Scientist: The target is a DUF3297 family protein from Comamonadaceae.

Its sequence is: MNDTTQPQPAPALPDHLSADPRSPHHVAAVFEHDIGIRLNDKERHDVEEYCISEGWVKVPAGKTLDRKGKPLLIKIKGKVEAYYR

The starting antibody Fv is: VH: EVQLVESGPALVKPTQTLTLTCSFSGFSLDDDFVFESWIRQPPGKALEWLALIIDNDDDDYITYSSSLKTRLTISKDTSKSQVVLTMTNMDPVDTATYYCARMEAGPDFLFPTRELWGRGTLVTVSS VL: QPVLTQPPSASGTPGQRVTISCSGSSSDIGEAYISWYQQVPGTAPKLLIYGNSLRPSGVPDRFSGSKSATSASLAISGLQSEDEADYYCAAIFIDPVIIWVFGGGTKLTVL

Structure prediction before any mutation:
């Protein structure tokens, strides 16, 4: 009767993912899991958005804000891998 | 291979507005660089940073040298692969070689890992 | 806005080691990543060192960089006559806004 003891299988990580809930690339289901990102084979913990096929991540530029008062995100190009931890 | 070429007038009269264009060649639309910037160097003097522009979601992120901020405008025309600098109210002290540069940030964004400079264009401001 | 200060000149003889300093306040230099540029007269600056001590591909290992809390240094070992040029330190400062700052430059003479 009750199957809540079995965790939901993690959905496939998309090619393009954003942590911003307002983004069209936000997929809420994947954020129920712990997501790891590597850029050029080095793990990063500051990634706000990635695209594997285009080969970039977006990370905050320190505490710098854009003109809308949001954290400024800077694109860094490279080999991107996303995975569940 | 990506190359940068500055273009604009060699001679400008005092009070006129200078417009400089930085054109990219060998550049793919899928190659994202972090910064485009303008730097100048008066003859025999030090390099002086003028402005930078960085792609951002809806609006580009732009900063200017604080001493020249009121005279400078930087913009990017992605359809032409160009970055444009305007500088108002030119004066003979603004005579310099003007460079554009494009910088690719490292994994941590805290320093450039690759950068390209144009060869520069001399602008003389003289009556 | 941060200021990076360099000696206006330096000199050495072929084969020797020369250092060029770049100084600023500890609040500016201490967290900055320093880059170094070589500029031969009539040419654009060329990146020699980034991230305080890293060399781009194609830069000889006789060029080295180091940094402390208030200063950075470019060292050139095995000095050669073609090393006669202007040298600039620079940094990108990212808080509160992103700016690019250059030192005043050092003219290196090879005697």
């Amino acid at each position: 009767m009750n199957d809540t003891t079995q965790p939901q299988p993690a959905p496939a990580l998309p090619d393009h993912l954003s942590a911003d809930p307002r983004s069209p690339h936000h997929v809420a289901a994947v954020f129920e899991h712990d997501i790891g990102i590597r850029l050029n084979d080095k793990e990063r913990h500051d990634v706000e958005e990635y695209c594997i096929s285009e080969g970039w991540v977006k990370v905050p530029a320190g505490k710098t804000l854009d003109r809308k008062g949001k954290p400024l995100l800077i694109k860094i190009k490279g080999k991107v891998e996303a995975y569940y931890r | 291979e990506v190359q940068l070429v500055e273009s604009g007038p060699a001679l400008v009269k005092p009070t006129q507005t200078l417009t400089l264009t930085c054109s990219f060649s060998g550049f793919s639309l899928d190659d994202d660089f972090v910064f485009e910037s303008w730097i100048r160097q008066p003859p025999g003097k030090a390099l002086e940073w003028l402005a930078l522009i960085i792609d951002n979601d809806d609006d580009d992120y732009i900063t200017y040298s604080s001493s020249l901020k009121t005279r400078l405008t930087i913009s990017k025309d992605t359809s032409k692969s160009q970055v444009v600098l305007t500088m108002t109210n030119m004066d003979p002290v603004d005579t310099a070689t003007y460079y554009c540069a494009r910088m690719e940030a490292g994994p941590d964004f805290l320093f450039p890992t690759r950068e390209l400079w144009g060869r520069g264009t001399l602008v003389t401001v003289s009556s | 806005q941060p200021v990076l200060t360099q000696p206006p000149s330096a000199s050495g003889t072929p084969g020797q080691r020369v250092t060029i300093s770049c100084s600023g306040s500890s609040s500016d230099i201490g967290e900055a990543y320093i880059s170094w540029y070589q500029q031969v007269p009539g040419t654009a600056p060329k990146l020699l060192i980034y991230g305080n001590s890293l060399r781009p591909s194609g830069v000889p290992d006789r060029f080295s960089g180091s940094k402390s809390a208030t200063s950075a240094s470019l060292a050139i070992s095995g000095l050669q006559s073609e090393d006669e040029a202007d040298y600039y330190c620079a940094a990108i400062f990212i808080d509160p806004v992103i700016i690019w700052v250059f030192g005043g430059g050092t003219k290196l003479t090879v005697l």

Colleague: All structures and binding effects here, however believable, are computed rather than measured.

Scientist: Numbering each chain sequentially, what happens with heavy-chain Val34→Ala, Asn56→Leu and Tyr61→Arg, plus light-chain Ile94→Phe?

Colleague: On the target, Val34 grazes Ile74 and Lys75, Asn56 meets Leu72, Tyr61 covers Thr64 and Leu72, and Ile94's backbone hydrogen-bonds to Thr64. The variant ranks far lower than the start, which remains the running best. No reliable pose emerges to explain why.

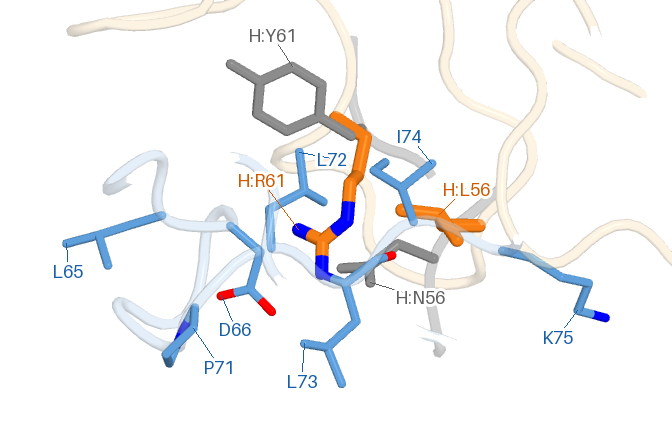
Heavy-chain Tyr61→Arg and Asn56→Leu are overlaid on the earlier pose near target Leu72, with old side chains gray, new ones orange and target residues blue. Each close-up shows one of several predicted models, with close polar atoms joined by dashes; the discussion ignores those that don't recur across predictions.

Scientist: What about light-chain Ile94→Tyr and Asp95→Gly?

Colleague: Beside Ile94's bond to target Thr64, Asp95 hydrogen-bonds to target Lys63's backbone. Predicted affinity rises sharply, making this the running best. Tyr94 rests against target Ala61, and light-chain residues 94–96 pair backbone to backbone with target Lys63, Thr64 and Leu65. Heavy-chain Asp57 gains a salt bridge to target Lys75. Glycine's flexibility may let the loops align while tyrosine covers a small nonpolar patch.

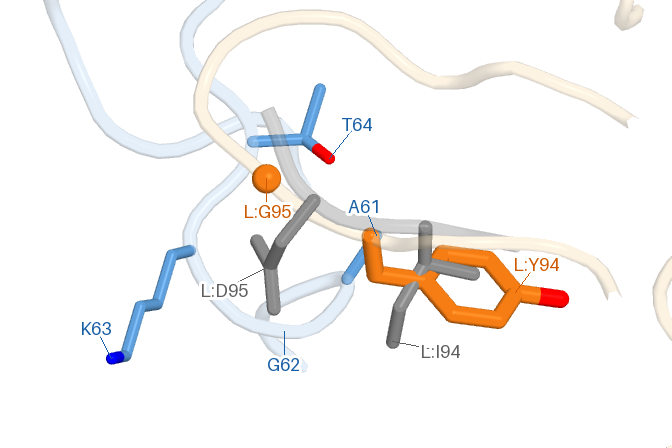
Light-chain Ile94→Tyr and Asp95→Gly appear beside target Ala61 through Thr64.

Scientist: And heavy-chain Tyr61→Leu and Asp108→Arg with light-chain Tyr94→Leu and Ile98→Gly?

Colleague: Both tyrosines make the contacts just described, Asp108 brushes target Arg44, and Ile98 leans on target Thr64. This underperforms badly in silico, without a dependable pose. Lost packing and repulsion between arginines could both contribute.

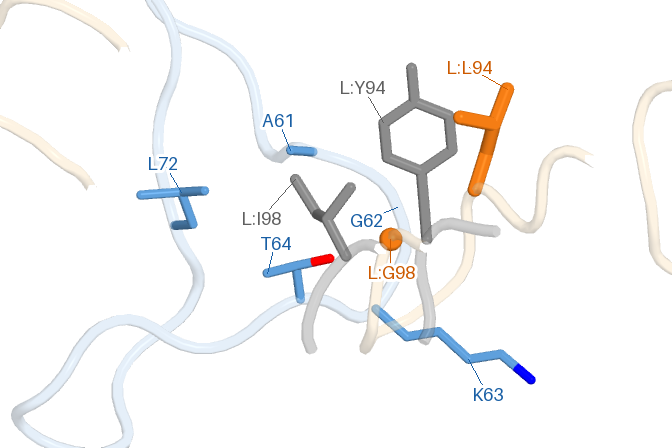
Light-chain Tyr94→Leu and Ile98→Gly are overlaid on the earlier pose near target Ala61 and Thr64.

Scientist: How about heavy-chain Asp31→Ser, Asp108→Phe and Phe109→Ser, with light-chain Ile98→Tyr?

Colleague: On the target, Asp31 skims Lys77, Asp108 skims Arg44, Phe109 contacts Ala61, Ile74 and Ile76, and Ile98 meets Thr64. Predicted binding is much weaker. The placement is uncertain, but removing a ring from a hydrophobic patch and acids from basic surroundings plausibly hurts.

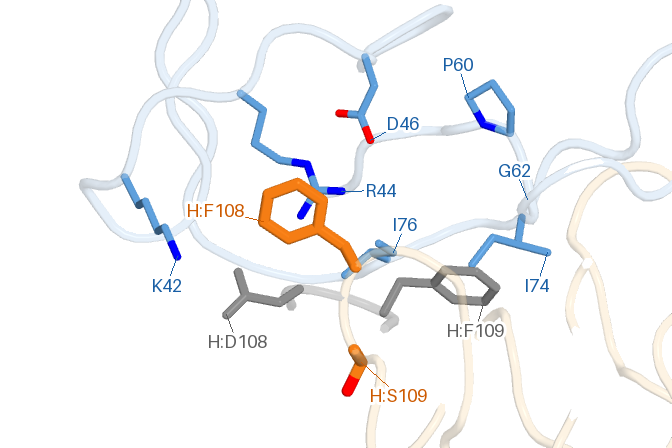
Heavy-chain Asp108→Phe and Phe109→Ser are overlaid on the earlier pose near target Arg44, Ile74 and Ile76.

Scientist: What do heavy-chain Glu36→Asp, Ile54→Tyr and Asp59→Glu do alongside light-chain Glu31→Asp?

Colleague: Asp59 just reaches target Arg67, and the others lack steady contacts. The variant ranks higher and becomes the running best. Tyr54 lies against target Ile74 and hydrogen-bonds to target Lys75's backbone, while Glu59 forms a salt bridge with Arg67. Both longer side chains probably span gaps. Neither new aspartate engages the target.

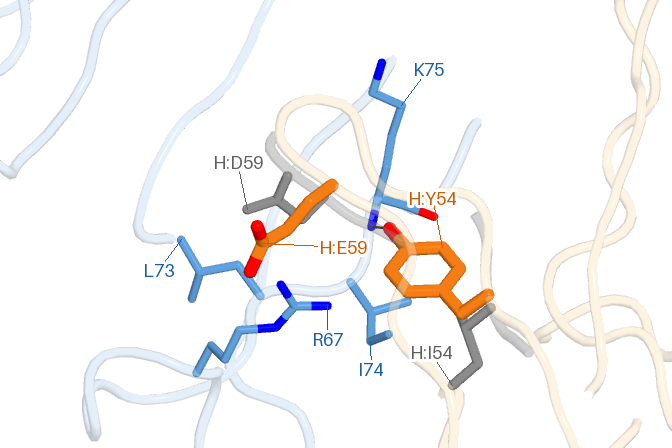
Heavy-chain Ile54→Tyr and Asp59→Glu appear with target Arg67, Ile74 and Lys75.

Scientist: And heavy-chain Phe33→Val and Gly106→Asp with light-chain Ile34→Val and Pro96→Ile?

Colleague: Gly106 grazes target Ile76, Pro96 pairs with target Leu65's backbone, and the other two have no lasting contact. Predicted affinity rises, so all four carry forward. Ile96 keeps the backbone bond and adds packing against Leu65, Val33 meets target Ile74, and heavy-chain Pro107 reaches Ile76. This nonpolar contact may outweigh losses elsewhere, including heavy-chain Phe35's contact with Ile74.

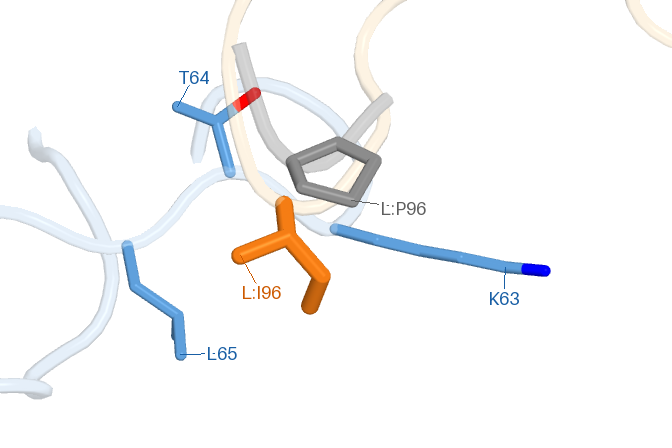
Light-chain Pro96→Ile appears beside target Lys63, Thr64 and Leu65.

Scientist: What follows from heavy-chain Asp60→Ala and Tyr61→Leu?

Colleague: Asp60 has no steady partner, whereas Tyr61 covers target Thr64 and Leu72. The pair ranks far below the running best, with no trustworthy pose. Leucine may not match the ring's broad surface, though Asp60 could matter for loop shape.

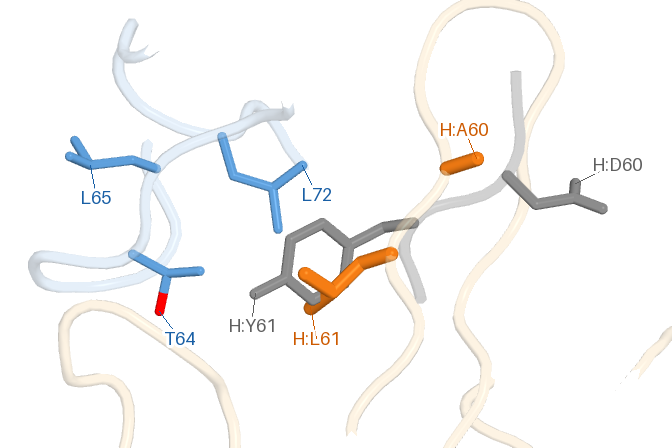
Heavy-chain Tyr61→Leu and Asp60→Ala appear with target Thr64, Leu65 and Leu72.

Scientist: How do heavy-chain Asp57→Thr and Tyr61→Arg fare with light-chain Gly95→Glu and Ile96→Glu?

Colleague: On the target, Asp57 bridges Lys58 and Lys75, Tyr61 covers Thr64 and Leu72, and the light-chain pair bonds to the backbone of Thr64 and Leu65. Predicted affinity falls steeply. No convincing pose remains, perhaps because several anchors change at once.

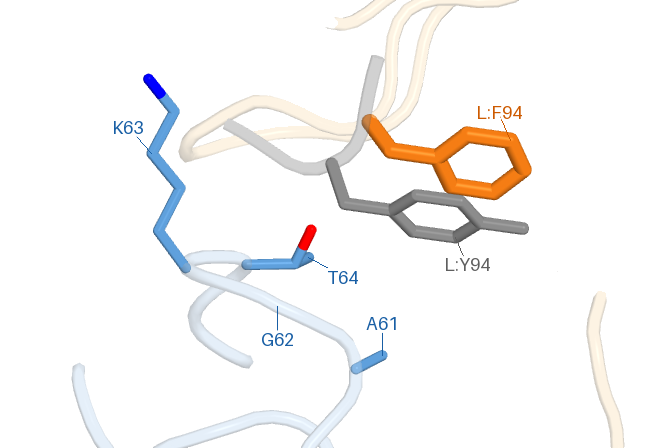
Light-chain Tyr94→Phe appears beside target Ala61 through Thr64.

Scientist: That four-replacement variant comes just after another in the order of trials: heavy-chain Asp31→Thr with light-chain Tyr94→Phe. How does that pair do?

Colleague: Asp31 rests against target Lys77, while Tyr94 holds target Ala61 and Lys63. Predicted binding is weaker. Both new residues make only glancing contact, and heavy-chain Pro107 and Asp108 lose bonds to target Arg44 and Lys42. Tyrosine's hydroxyl may help seat the ring, but Thr31 could share responsibility. Neither this pair nor the four-replacement variant carries forward.

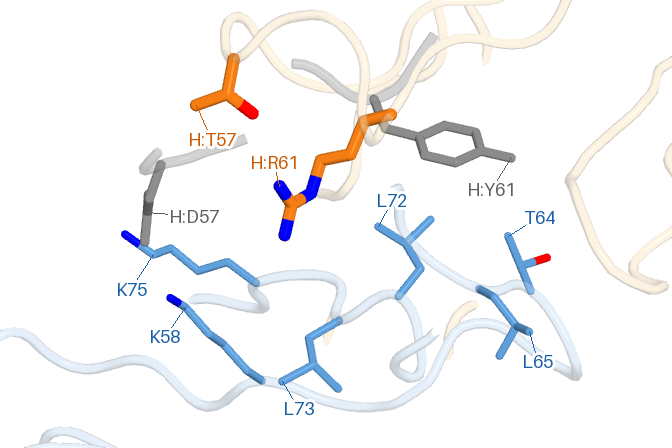
Heavy-chain Tyr61→Arg and Asp57→Thr are overlaid on the earlier pose near target Lys58, Leu72 and Lys75.

Scientist: What if heavy-chain Asp31→Thr accompanies light-chain Tyr94→Ser?

Colleague: The same contacts with target Lys77, Ala61 and Lys63 are involved. This variant ranks far lower than the running best. Ser94 only brushes target Thr64, the same two heavy-chain bonds disappear, and heavy-chain Leu110 leaves target Ala61. Since the phenylalanine variant also carries Thr31, the larger drop points to serine, probably through losing the ring.

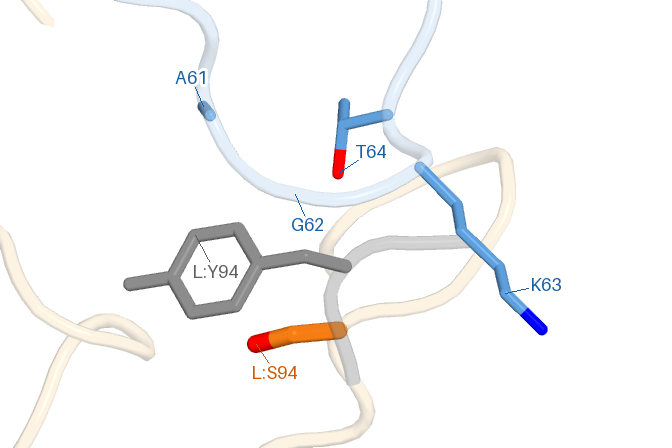
Light-chain Tyr94→Ser appears beside target Ala61 through Thr64.

Scientist: And heavy-chain Tyr54→Met with Leu110→Val?

Colleague: Both original residues touch target Ile74; Tyr54 also bonds to target Lys75, and Leu110 meets target Ala61. In silico, the pair underperforms heavily. The pose shifts, with Met54 against target Leu72 and Val110 scarcely reaching target Arg44. Methionine lacks the hydroxyl and valine is shorter, which likely loosens the grip around Ile74.

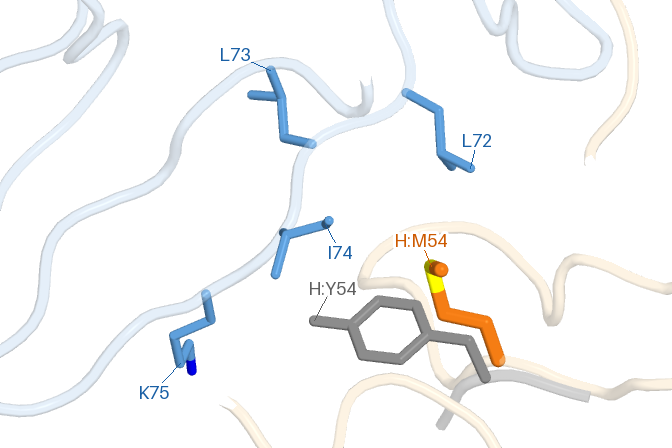
Heavy-chain Tyr54→Met appears with target Leu72 through Lys75.

Scientist: What about heavy-chain Tyr54→Trp, Asp57→Gln and Glu59→Pro, plus light-chain Ile96→Arg?

Colleague: On the target, Tyr54 holds Ile74 and Lys75, the acids pair with Lys58, Lys75 and Arg67, and Ile96 meets Leu65. Predicted binding is far weaker, and the pose is unresolved. Removing two acids and adding arginine probably suits this basic surface poorly.

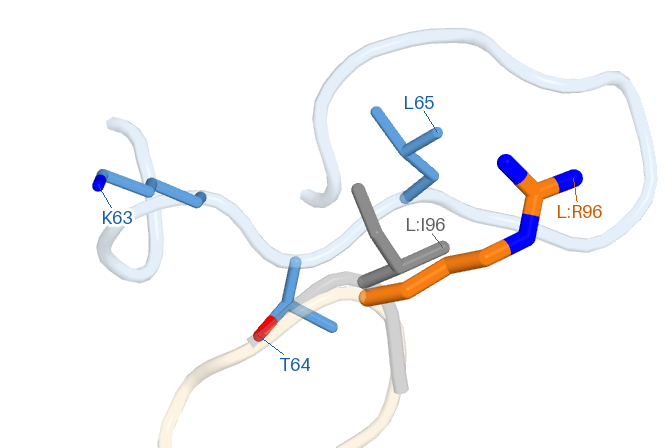
Light-chain Ile96→Arg appears beside target Lys63, Thr64 and Leu65.

Scientist: And heavy-chain Tyr54→Trp with Glu59→Trp?

Colleague: Tyr54 again starts on target Ile74 and Lys75, and Glu59 on target Arg67. Predicted affinity falls a long way. In a shifted pose, Trp54 contacts target Leu72 and Ile74, and Trp59 contacts target Asp66, Arg67 and Leu72. Bulk apparently cannot compensate for the missing hydrogen bond and salt bridge.

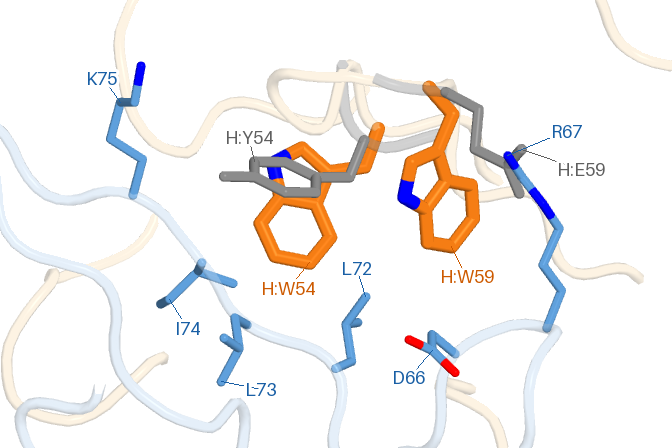
Heavy-chain Tyr54→Trp and Glu59→Trp appear with target Arg67, Leu72 and Ile74.

Scientist: What do heavy-chain Asp30→Ser and Glu115→Val do?

Colleague: Neither original residue steadily touches the target. The variant outperforms the running best in silico and takes its place. The new residues also stay clear, although heavy-chain Phe35 regains target Ile74. Direct contacts don't explain the gain.

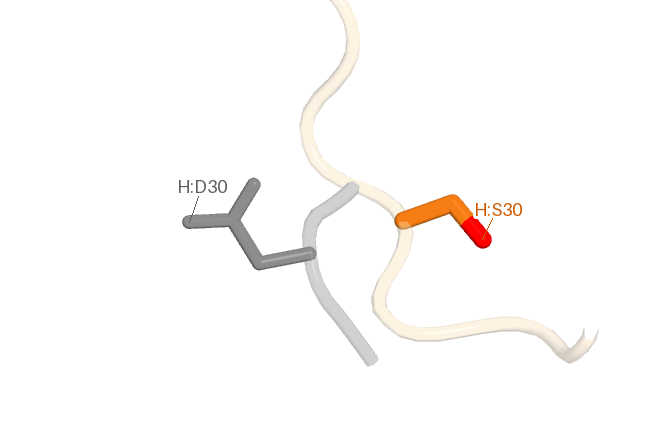
Heavy-chain Asp30→Ser is shown with the old binder overlaid on the new pose and no target residue close enough to draw.

Scientist: How about heavy-chain Asp31→Glu and Leu110→Tyr with light-chain Gly95→Val and Ile96→Thr?

Colleague: On the target, Asp31 meets Lys77, Leu110 meets Ala61 and Ile74, and the light-chain pair holds Thr64 and Leu65. This ranks much lower. The Lys77 contact and backbone bonds survive, but Thr96 loses packing against Leu65. Tyr110 trades Ala61 for target Val59 and Pro60, and light-chain Tyr94 also leaves Ala61. Backbone pairing seems insufficient without the surrounding packing.

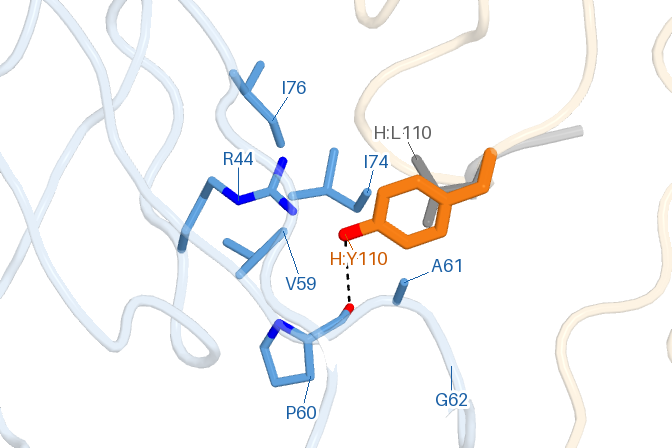
Heavy-chain Leu110→Tyr appears with target Val59, Pro60, Ala61 and Ile74.

Scientist: And heavy-chain Asn56→Val with light-chain Tyr94→His?

Colleague: Asn56 skims target Leu72 and Leu73, while Tyr94 holds target Ala61 and Lys63. Predicted binding is much weaker. Val56 brushes Leu73, and His94 merely grazes target Lys63 and Thr64. The smaller, more polar ring may seat poorly, though its effect isn't isolated.

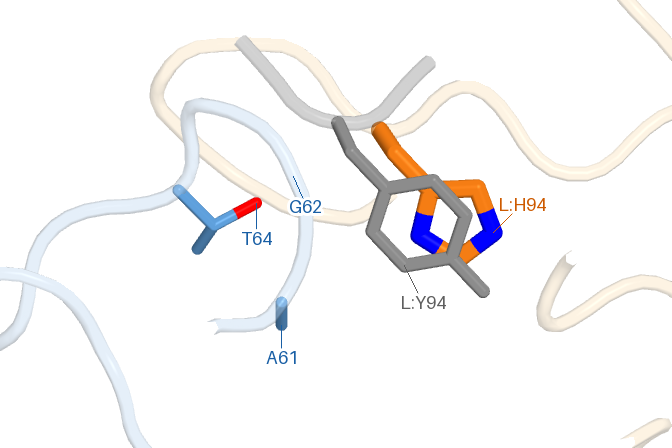
Light-chain Tyr94→His appears with target Ala61, Gly62 and Thr64.

Scientist: Which design ranks highest overall?

Colleague: The one that adds heavy-chain Asp30→Ser and Glu115→Val to the three earlier retained sets of replacements. It ranks far above the start, with a confidently predicted interface.

Its sequence is: VH: EVQLVESGPALVKPTQTLTLTCSFSGFSLSDDVVFDSWIRQPPGKALEWLALIYDNDDEDYITYSSSLKTRLTISKDTSKSQVVLTMTNMDPVDTATYYCARMEADPDFLFPTRVLWGRGTLVTVSS VL: QPVLTQPPSASGTPGQRVTISCSGSSSDIGDAYVSWYQQVPGTAPKLLIYGNSLRPSGVPDRFSGSKSATSASLAISGLQSEDEADYYCAAIFYGIVIIWVFGGGTKLTVL

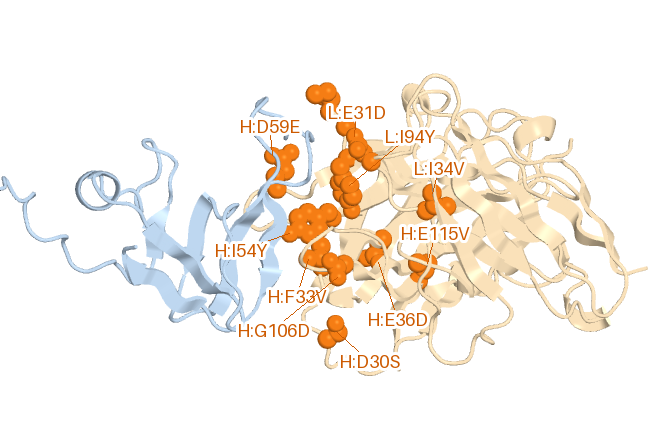
The final complex shows the target in pale blue and the binder in pale orange, with side chains that differ from the start as orange spheres.

Scientist: What does this target want from a binder?

Colleague: The predictions favor nonpolar packing bordered by acids. Heavy-chain Val33, Phe35, Tyr54 and Leu110 gather around target Ile74, with Tyr54 adding a hydrogen bond, and heavy-chain Tyr61 covers target Thr64 and Leu72. Heavy-chain Asp57 pairs with target Lys58 and Lys75, Glu59 with target Arg67, and Asp108 with target Lys42 and Arg44. Light-chain Tyr94, Gly95 and Ile96 follow the target backbone from Lys63 to Leu65, offering a ring, flexibility and a hydrophobic side chain.

They disfavor replacing those three tyrosines, removing salt-bridging acids, or uncovering target Ala61. Because the replacements come in groups, these patterns are firmer than any single residue's contribution.